Changes to a nanobody against a bacterial FeoA-like protein

The target was a ferrous iron transporter FeoA-like domain-containing protein from bacteria.

Target sequence: MRPLSMVPSGTEVVIVEIRGGWRSAKRLQDMGLLPGVRLRVINNMGRAPILIELNNSKLAIGRGLAQKVIVR

Starting nanobody, numbered sequentially along the chain: EVQLVESGGGLVQAGGSLRLSCAASGSTSNTLVQRWYRQAPGKQRELVASITSSGRTYYVDSVKGRFTISRDNAENTLYLQMNSLKPEDTAVYYCWDLQDTGRITDYWGQGTQVTVSS

Predicted structure:
Amino acid sequence: MRPLSMVPSGTEVVIVEIRGGWRSAKRLQDMGLLPGVRLRVINNMGRAPILIELNNSKLAIGRGLAQKVIVR
Amino acid sequence: EVQLVESGGGLVQAGGSLRLSCAASGSTSNTLVQRWYRQAPGKQRELVASITSSGRTYYVDSVKGRFTISRDNAENTLYLQMNSLKPEDTAVYYCWDLQDTGRITDYWGQGTQVTVSS
């Protein structure tokens, strides 16, 4: 298990836990990111936001928030 | 492998309460996430609530404050306490278990009918 912020580009993962407070969990849930959700990392390079694919849609997630998303 | 059996469904008046149980047989040591889903007639199956292996819970907005997901690890049983029931909660309720046995695999129960009369 590892933070989403450390997942290489092109990798498919499943969310197993959210670390952090209720505000972070709410923001993630509103984006469709909660435990049990599968996603693919499209681009994770340098210090830029992480681009992911979720339900055939693309979205960018900031690295601070991505660190709180634990995946397998 | 795990087998899931839901129970506790039934007919209840609006404003009432029910507690659903999902008994797991087989190994649950590899469980990552557990959920309750529901499916109303003519609709797609939808998420109701999730609980992680650490006990953190998540709910869809329509049930938040009314439903509580919980787990008894000693009895290998997942629960859904449903309070302040509305006719809109009428559905077949399914329990779901996501496991890592070297491969991520999900398991479903057979479902239990909940009917809320107005």
């Amino acid at each position: 298990m590892r933070p989403l912020s450390m997942v290489p580009s092109g990798t498919e993962v499943v969310i197993v836990e959210i670390r952090g407070g209720w505000r972070s969990a709410k923001r993630l849930q509103d984006m469709g990111l909660l435990p049990g959700v599968r996603l693919r990392v499209i681009n994770n390079m340098g210090r830029a936001p992480i681009l992911i694919e979720l339900n055939n849609s693309k979205l960018a997630i900031g690295r601070g928030l991505a660190q709180k998303v634990i995946v397998r | 492998e795990v087998q899931l059996v839901e129970s506790g469904g039934g007919l209840v008046q609006a404003g009432g309460s029910l507690r659903l149980s999902c008994a797991a047989s087989g190994s649950t040591s590899n469980t990552l996430v557990q959920r309750w889903y529901r499916q109303a007639p003519g609709k797609q199956r939808e998420l109701v609530a999730s609980i992680t292996s650490s006990g953190r819970t998540y709910y869809v907005d329509s049930v938040k404050g009314r439903f509580t997901i919980s787990r008894d690890n000693a009895e290998n049983t997942l629960y859904l306490q449903m309070n302040s029931l509305k006719p809109e909660d009428t559905a077949v309720y399914y329990c779901w278990d996501l496991q890592d046995t070297g491969r991520i695999t999900d398991y479903w129960g057979q479902g239990t009918q909940v009917t809320v009369s107005s």

All structures and all gains or losses in binding described here were computed, and none was checked by experiment.

1. Predicted binding strength for the R56Y + I104L variant seemed far lower than for the starting design. In the binder's CDR2, Arg56 had hydrogen-bonded to the backbone of target Ile18 and Gly20, while Ile104 in CDR3 had rested against target Val14. The variant could not be placed reliably on the target, so its new contacts were unknown. Tyrosine lacks arginine's flexible reach and multiple hydrogen-bond donors, and leucine branches at a different point from isoleucine. Either difference could have mattered, and neither change was kept.

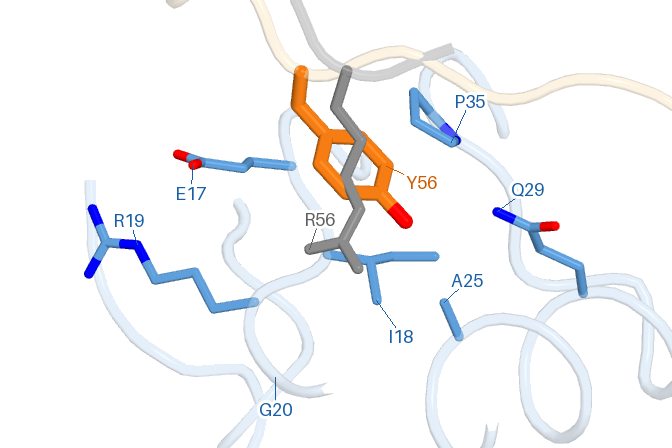
R56Y near target Ile18, Arg19 and Gly20, with the old side chain in gray, the new one in orange and target residues in blue. In every panel, a dashed line is a polar contact in that particular model; the text goes by what most predictions agree on, which may be fewer bonds.

2. It seemed from the modelling that V33I + Y58W left affinity for the target much lower. The binder's Val33, in CDR1, had lain against target Pro35 and Gly36, and its Tyr58, in CDR2, against target Ile18, Leu34 and Pro35. Both replacements preserved hydrophobic character but added bulk, and no dependable binding arrangement emerged. Crowding around target Pro35 was a plausible cause, though it could not be pinned on either change. The starting sequence remained the working design.

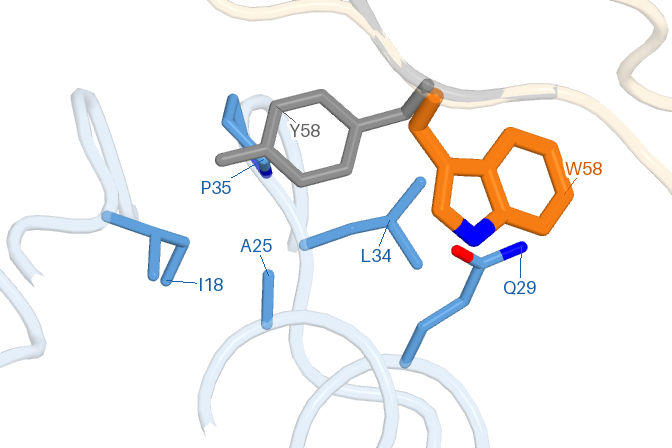
Y58W, overlaid on the earlier design's pose, with target Ile18, Leu34 and Pro35.

3. On this prediction, L32E would have made binding far weaker. Leu32 in the binder's CDR1 had made a nonpolar contact with target Val16, and with glutamate there the model found no convincing complex. A carboxylate pressed against a valine gives up water without gaining a polar partner, which probably explained the loss. Because the change was made alone, the effect could be assigned to position 32, and leucine stayed.

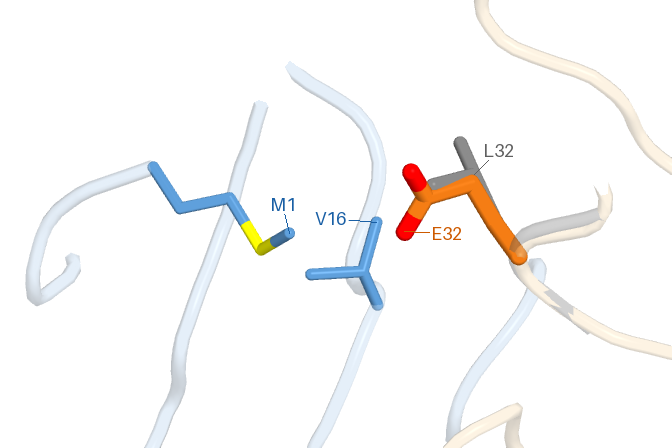
L32E, superimposed on the earlier design's pose, beside target Met1 and Val16.

4. The predicted result for Y58F + I104V was an improvement. The binder's Phe58 touched target Ile18, Leu34 and Pro35 just as tyrosine had, but without bringing a hydroxyl to that hydrophobic patch. The smaller Val104 still met target Val14, now also lay against target Arg72, and formed a hydrogen bond from its own backbone to target Arg38. Elsewhere, binder Val33 picked up a contact with target Val16. Either a better chemical match at 58 or a closer fit of CDR3 could have accounted for the gain, and this design alone could not separate them. Both changes entered the working design.

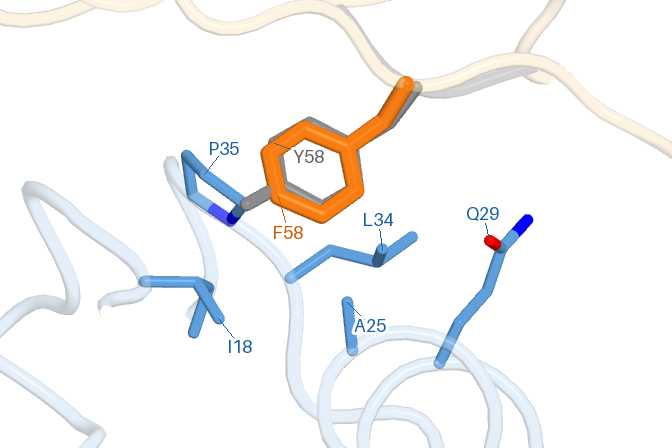
Y58F alongside target Ile18, Leu34 and Pro35.

5. Computed binding strength for the L32M + S53R variant seemed higher than for the working design. Where the binder's Leu32 had reached only target Val16, Met32 also reached target Met1 and Arg72. Methionine is nonpolar like leucine but longer and unbranched, which may have let it spread across this surface. Position 53, in the binder's CDR2, made no lasting contact with the target as either serine or arginine. The contacts therefore pointed to Met32, although an indirect contribution from Arg53 could not be excluded. The pair was carried forward.

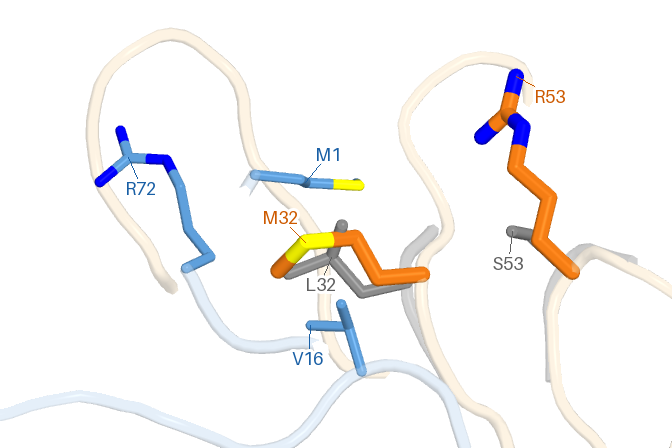
L32M + S53R, shown with target Met1, Val16 and Arg72.

6. It appeared that R35Q + L98Y left predicted affinity far lower. Arg35 in the binder's CDR1 had hydrogen-bonded to the backbone of target Pro35 and leaned on target Gly36, while Leu98 in CDR3 had come to sit against target Val14. The variant had no well-defined position on the target. The shorter glutamine might have fallen short of the backbone, or the tyrosine ring might have been too large for the space beside target Val14. With the two explanations unresolved, both changes were dropped.

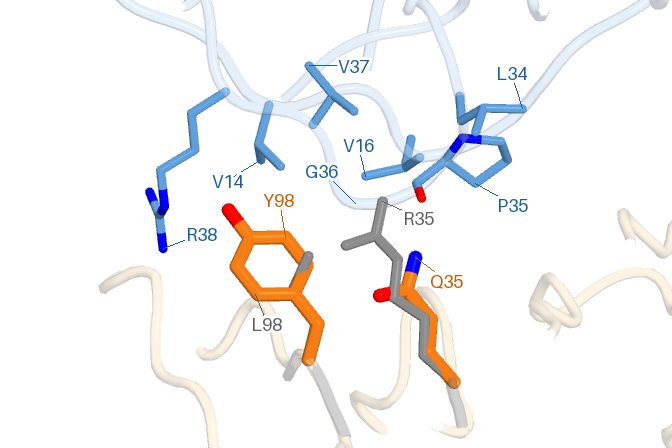
R35Q + L98Y, laid over the earlier design's pose, near target Val14, Pro35 and Gly36.

7. According to the prediction, V33Y + F58W would have weakened binding greatly. The binder's Val33 had been in contact with target Val16 and Pro35, and its Phe58 with target Ile18, Leu34 and Pro35. With larger aromatic groups at both sites, no trustworthy complex was obtained. This echoed design 2 and again suggested limited room around target Pro35. Both designs combined Trp58 with a larger residue at 33, however, so neither showed which enlargement did the harm. The working design was unchanged.

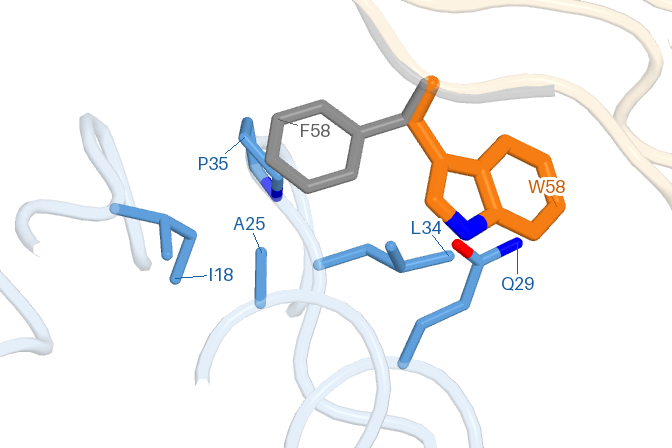
F58W, placed on the earlier design's pose, with target Ile18, Leu34 and Pro35.

8. In summary, V104I was predicted to be a roughly neutral change. Restoring isoleucine at this CDR3 position preserved the contacts that valine had made with target Val14 and Arg72. Both side chains are hydrophobic and branch at the beta carbon, and the extra carbon seemed to make little difference. This hinted that the gain in design 4 had owed more to Y58F than to I104V. Valine remained in the working design.

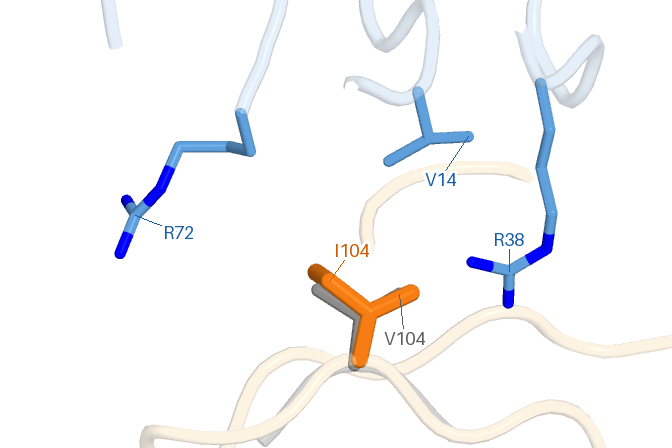
V104I next to target Val14, Arg38 and Arg72.

9. Modelled binding strength for the F58Y + V104I variant seemed much lower than for the working design. The binder's Ile104 again touched target Val14 and Arg72, whereas Tyr58 held on to target Ile18 and Pro35 but lost Leu34. Since V104I alone had been about neutral, the comparison implicated F58Y. The added hydroxyl may have been costly to bury, or may have nudged the ring away from its best fit on the hydrophobic patch. Phe58 and Val104 were retained.

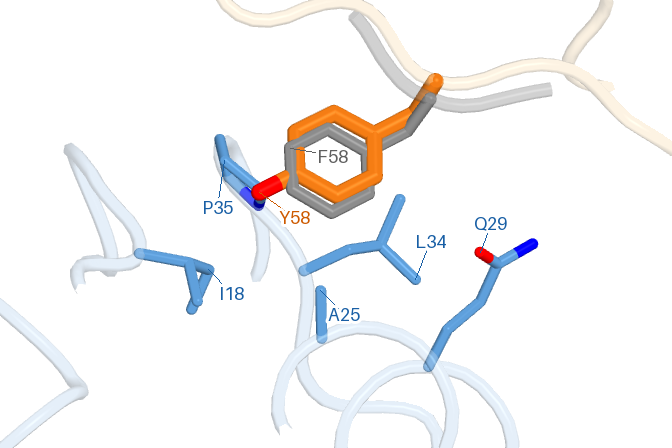
F58Y in the vicinity of target Ile18, Leu34 and Pro35.

10. The calculation suggested that Y59N + W96F left affinity considerably lower. Tyr59 in the binder's CDR2 had hydrogen-bonded to target Gln29 through its own backbone, and Trp96 in CDR3 had lain against target Gly36. Where the variant would sit was uncertain. Asparagine could in principle make the same backbone bond, so that contact did not explain the result. Losing the tyrosine ring might have disturbed the binder's local structure, or phenylalanine might have covered target Gly36 less well than tryptophan. Neither change was adopted.

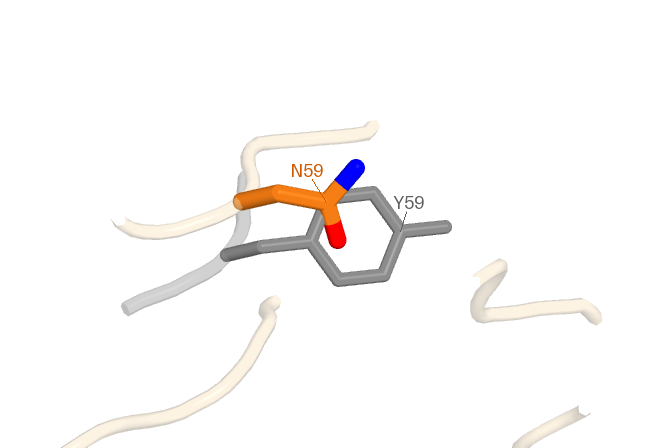
Y59N, with no target residue near enough to be drawn.

11. On this prediction, S54T + D100P would have made binding much weaker. Ser54 in the binder's CDR2 had hydrogen-bonded to target Glu17, and Asp100 in CDR3 had nestled against target Arg72 and formed a salt bridge with it. The model did not settle on a reliable complex. Threonine keeps a hydroxyl, whereas proline removes the negative charge and constrains the loop backbone. That made D100P the likelier cause on chemical grounds, though it was not tested alone. Both changes were discarded.

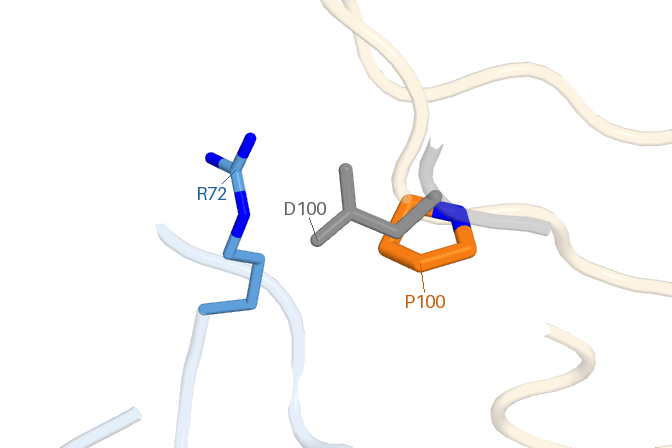
D100P, overlaid on the earlier design's pose, beside target Arg72.

12. The computed verdict on S50T was a large improvement. Ser50 in the binder's CDR2 had only grazed target Pro35, while Thr50 sat firmly against it. Threonine adds a methyl group without giving up the hydroxyl, and that methyl probably filled a small gap beside the nonpolar proline ring. As the only change in this design, it showed how much a small addition could matter where there was room for it. Thr50 joined the working design.

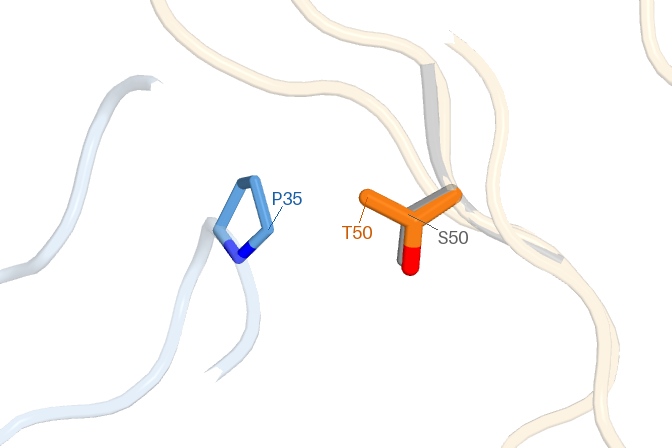
S50T next to target Pro35.

13. Predicted binding strength for the R35V variant seemed about level with the working design. The binder's Val35 merely brushed target Pro35 and Gly36, and could not make arginine's hydrogen bond to the Pro35 backbone. Binder Thr50 now bonded to that backbone instead, perhaps compensating. In CDR3, Asp100 lost its close packing against target Arg72, Gly102 lost its backbone hydrogen bond to the same residue, and Val104 parted from target Val14. The contacts did not fully explain why these losses cost so little. Arg35 thus appeared replaceable with Thr50 present, but valine offered no advantage and arginine stayed.

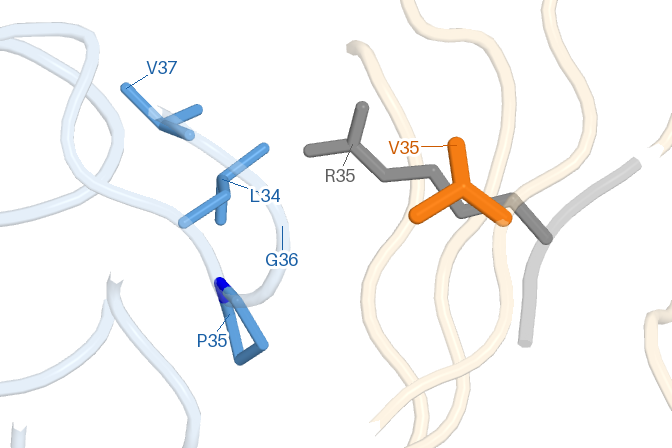
R35V with target Leu34, Pro35, Gly36 and Val37.

14. It seemed that M32I + F58Y left modelled affinity lower. The binder's Met32 had spanned target Met1, Val16 and Arg72, but the shorter, branched Ile32 made only glancing contact with target Val14 and Val16. Tyr58 kept target Leu34 and Pro35 while losing Ile18. Binder Val33 and Leu98 also came away from target Val16 and Val14, respectively. In exchange, the binder's framework Asp61 formed a salt bridge with target Lys26, and its Val104 gained packing and a backbone hydrogen bond with target Arg38. These gains apparently did not make up for the poorer hydrophobic fit, to which both changes may have contributed. Neither was kept.

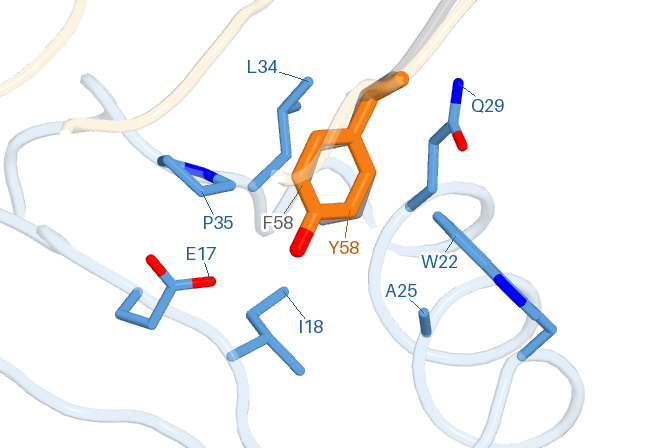
F58Y among target Ile18, Trp22, Leu34 and Pro35.

15. By this calculation, R35S + T52F would have left binding far weaker. The binder's Arg35 had contacted target Gly36 and hydrogen-bonded to the Pro35 backbone. Its Thr52, in CDR2, had hydrogen-bonded to target Glu17 while fitting against both Glu17 and Pro35. No credible arrangement was found for the variant. Given that valine had been tolerated at 35, suspicion fell mainly on Phe52, which replaced a small hydrogen-bond donor with a bulky ring beside a carboxylate. Serine at 35 was never tried alone, so this remained an inference. The working design stood.

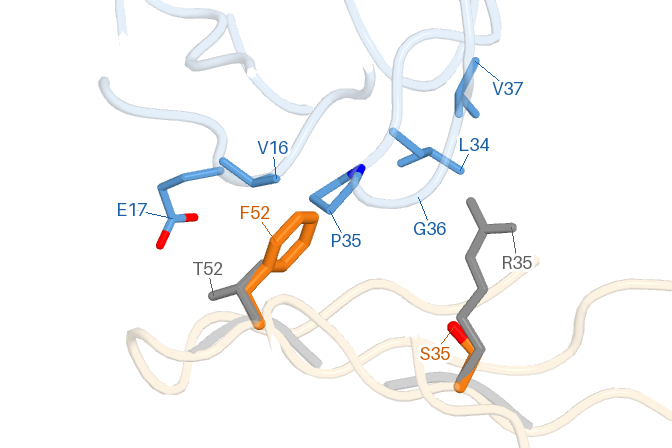
T52F + R35S, superimposed on the earlier design's pose, with target Glu17, Pro35 and Gly36.

16. The predicted outcome for M32Y + V104Q was a major setback. The binder's Met32 had lain across target Met1, Val16 and Arg72, and its Val104 against target Val14 and Arg72. The variant could not be positioned with any certainty. A rigid tyrosine may have been unable to follow the surface as methionine did, and glutamine brought a polar amide to a site that had accepted valine and isoleucine. Their separate effects were unknown, and both were set aside.

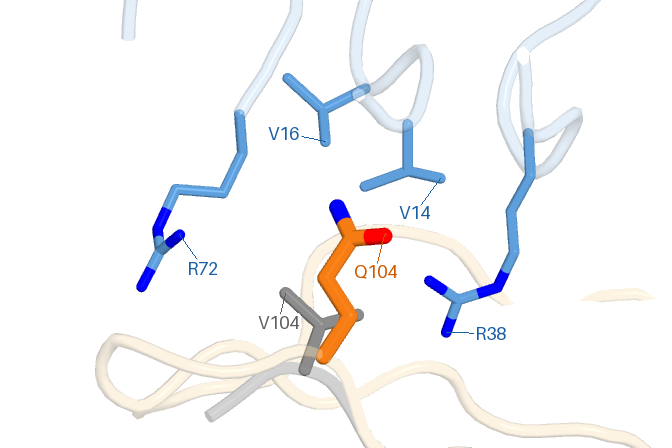
V104Q, laid over the earlier design's pose, near target Val14, Arg38 and Arg72.

The best design overall was design 12, which carried L32M + S50T + S53R + Y58F + I104V. It was predicted to bind far better than the starting nanobody, and its interface was modelled with confidence.

Final sequence: EVQLVESGGGLVQAGGSLRLSCAASGSTSNTMVQRWYRQAPGKQRELVATITRSGRTFYVDSVKGRFTISRDNAENTLYLQMNSLKPEDTAVYYCWDLQDTGRVTDYWGQGTQVTVSS

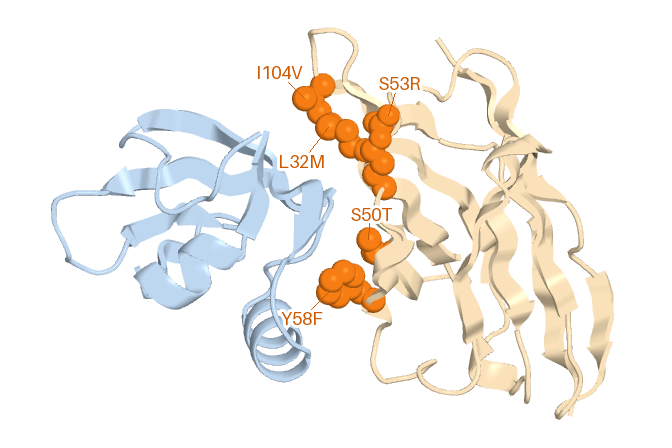
The whole final complex, with the target in pale blue, the binder in pale orange and the side chains that differ from the start as orange spheres.

The predictions favored a close, largely nonpolar fit around target Pro35. Binder Thr50 against the proline gave the clearest gain from a single change, and phenylalanine suited position 58 better than tyrosine for covering target Ile18, Leu34 and Pro35. Binder Val33 and Trp96 completed this area at target Pro35 and Gly36. On the neighboring surface formed by target Met1, Val14, Val16 and Arg72, the favored design had a flexible methionine at 32, leucine at 98 and valine at 104, where isoleucine did about as well.

The favored polar contacts were hydroxyls at binder positions 52 and 54 for target Glu17, Arg56 for the backbone of target Ile18 and Gly20, and Asp100 for target Arg72, along with backbone bonds from binder Tyr59 to target Gln29 and from binder Gly102 to target Arg72. None of these was tested in isolation. Binder Arg35 could give way to valine with little predicted effect, and Arg53 had no evident role at the interface.

The predictions argued most directly against glutamate at binder position 32 and a ring hydroxyl at 58. With less certainty, because the changes came in pairs, they also disfavored larger side chains at 32, 33, 52, 58 and 98, tyrosine at 56, proline at 100, leucine or glutamine at 104, and smaller replacements for Tyr59 and Trp96. Overall, they favored small refinements of hydrophobic fit that left the surrounding hydrogen bonds in place.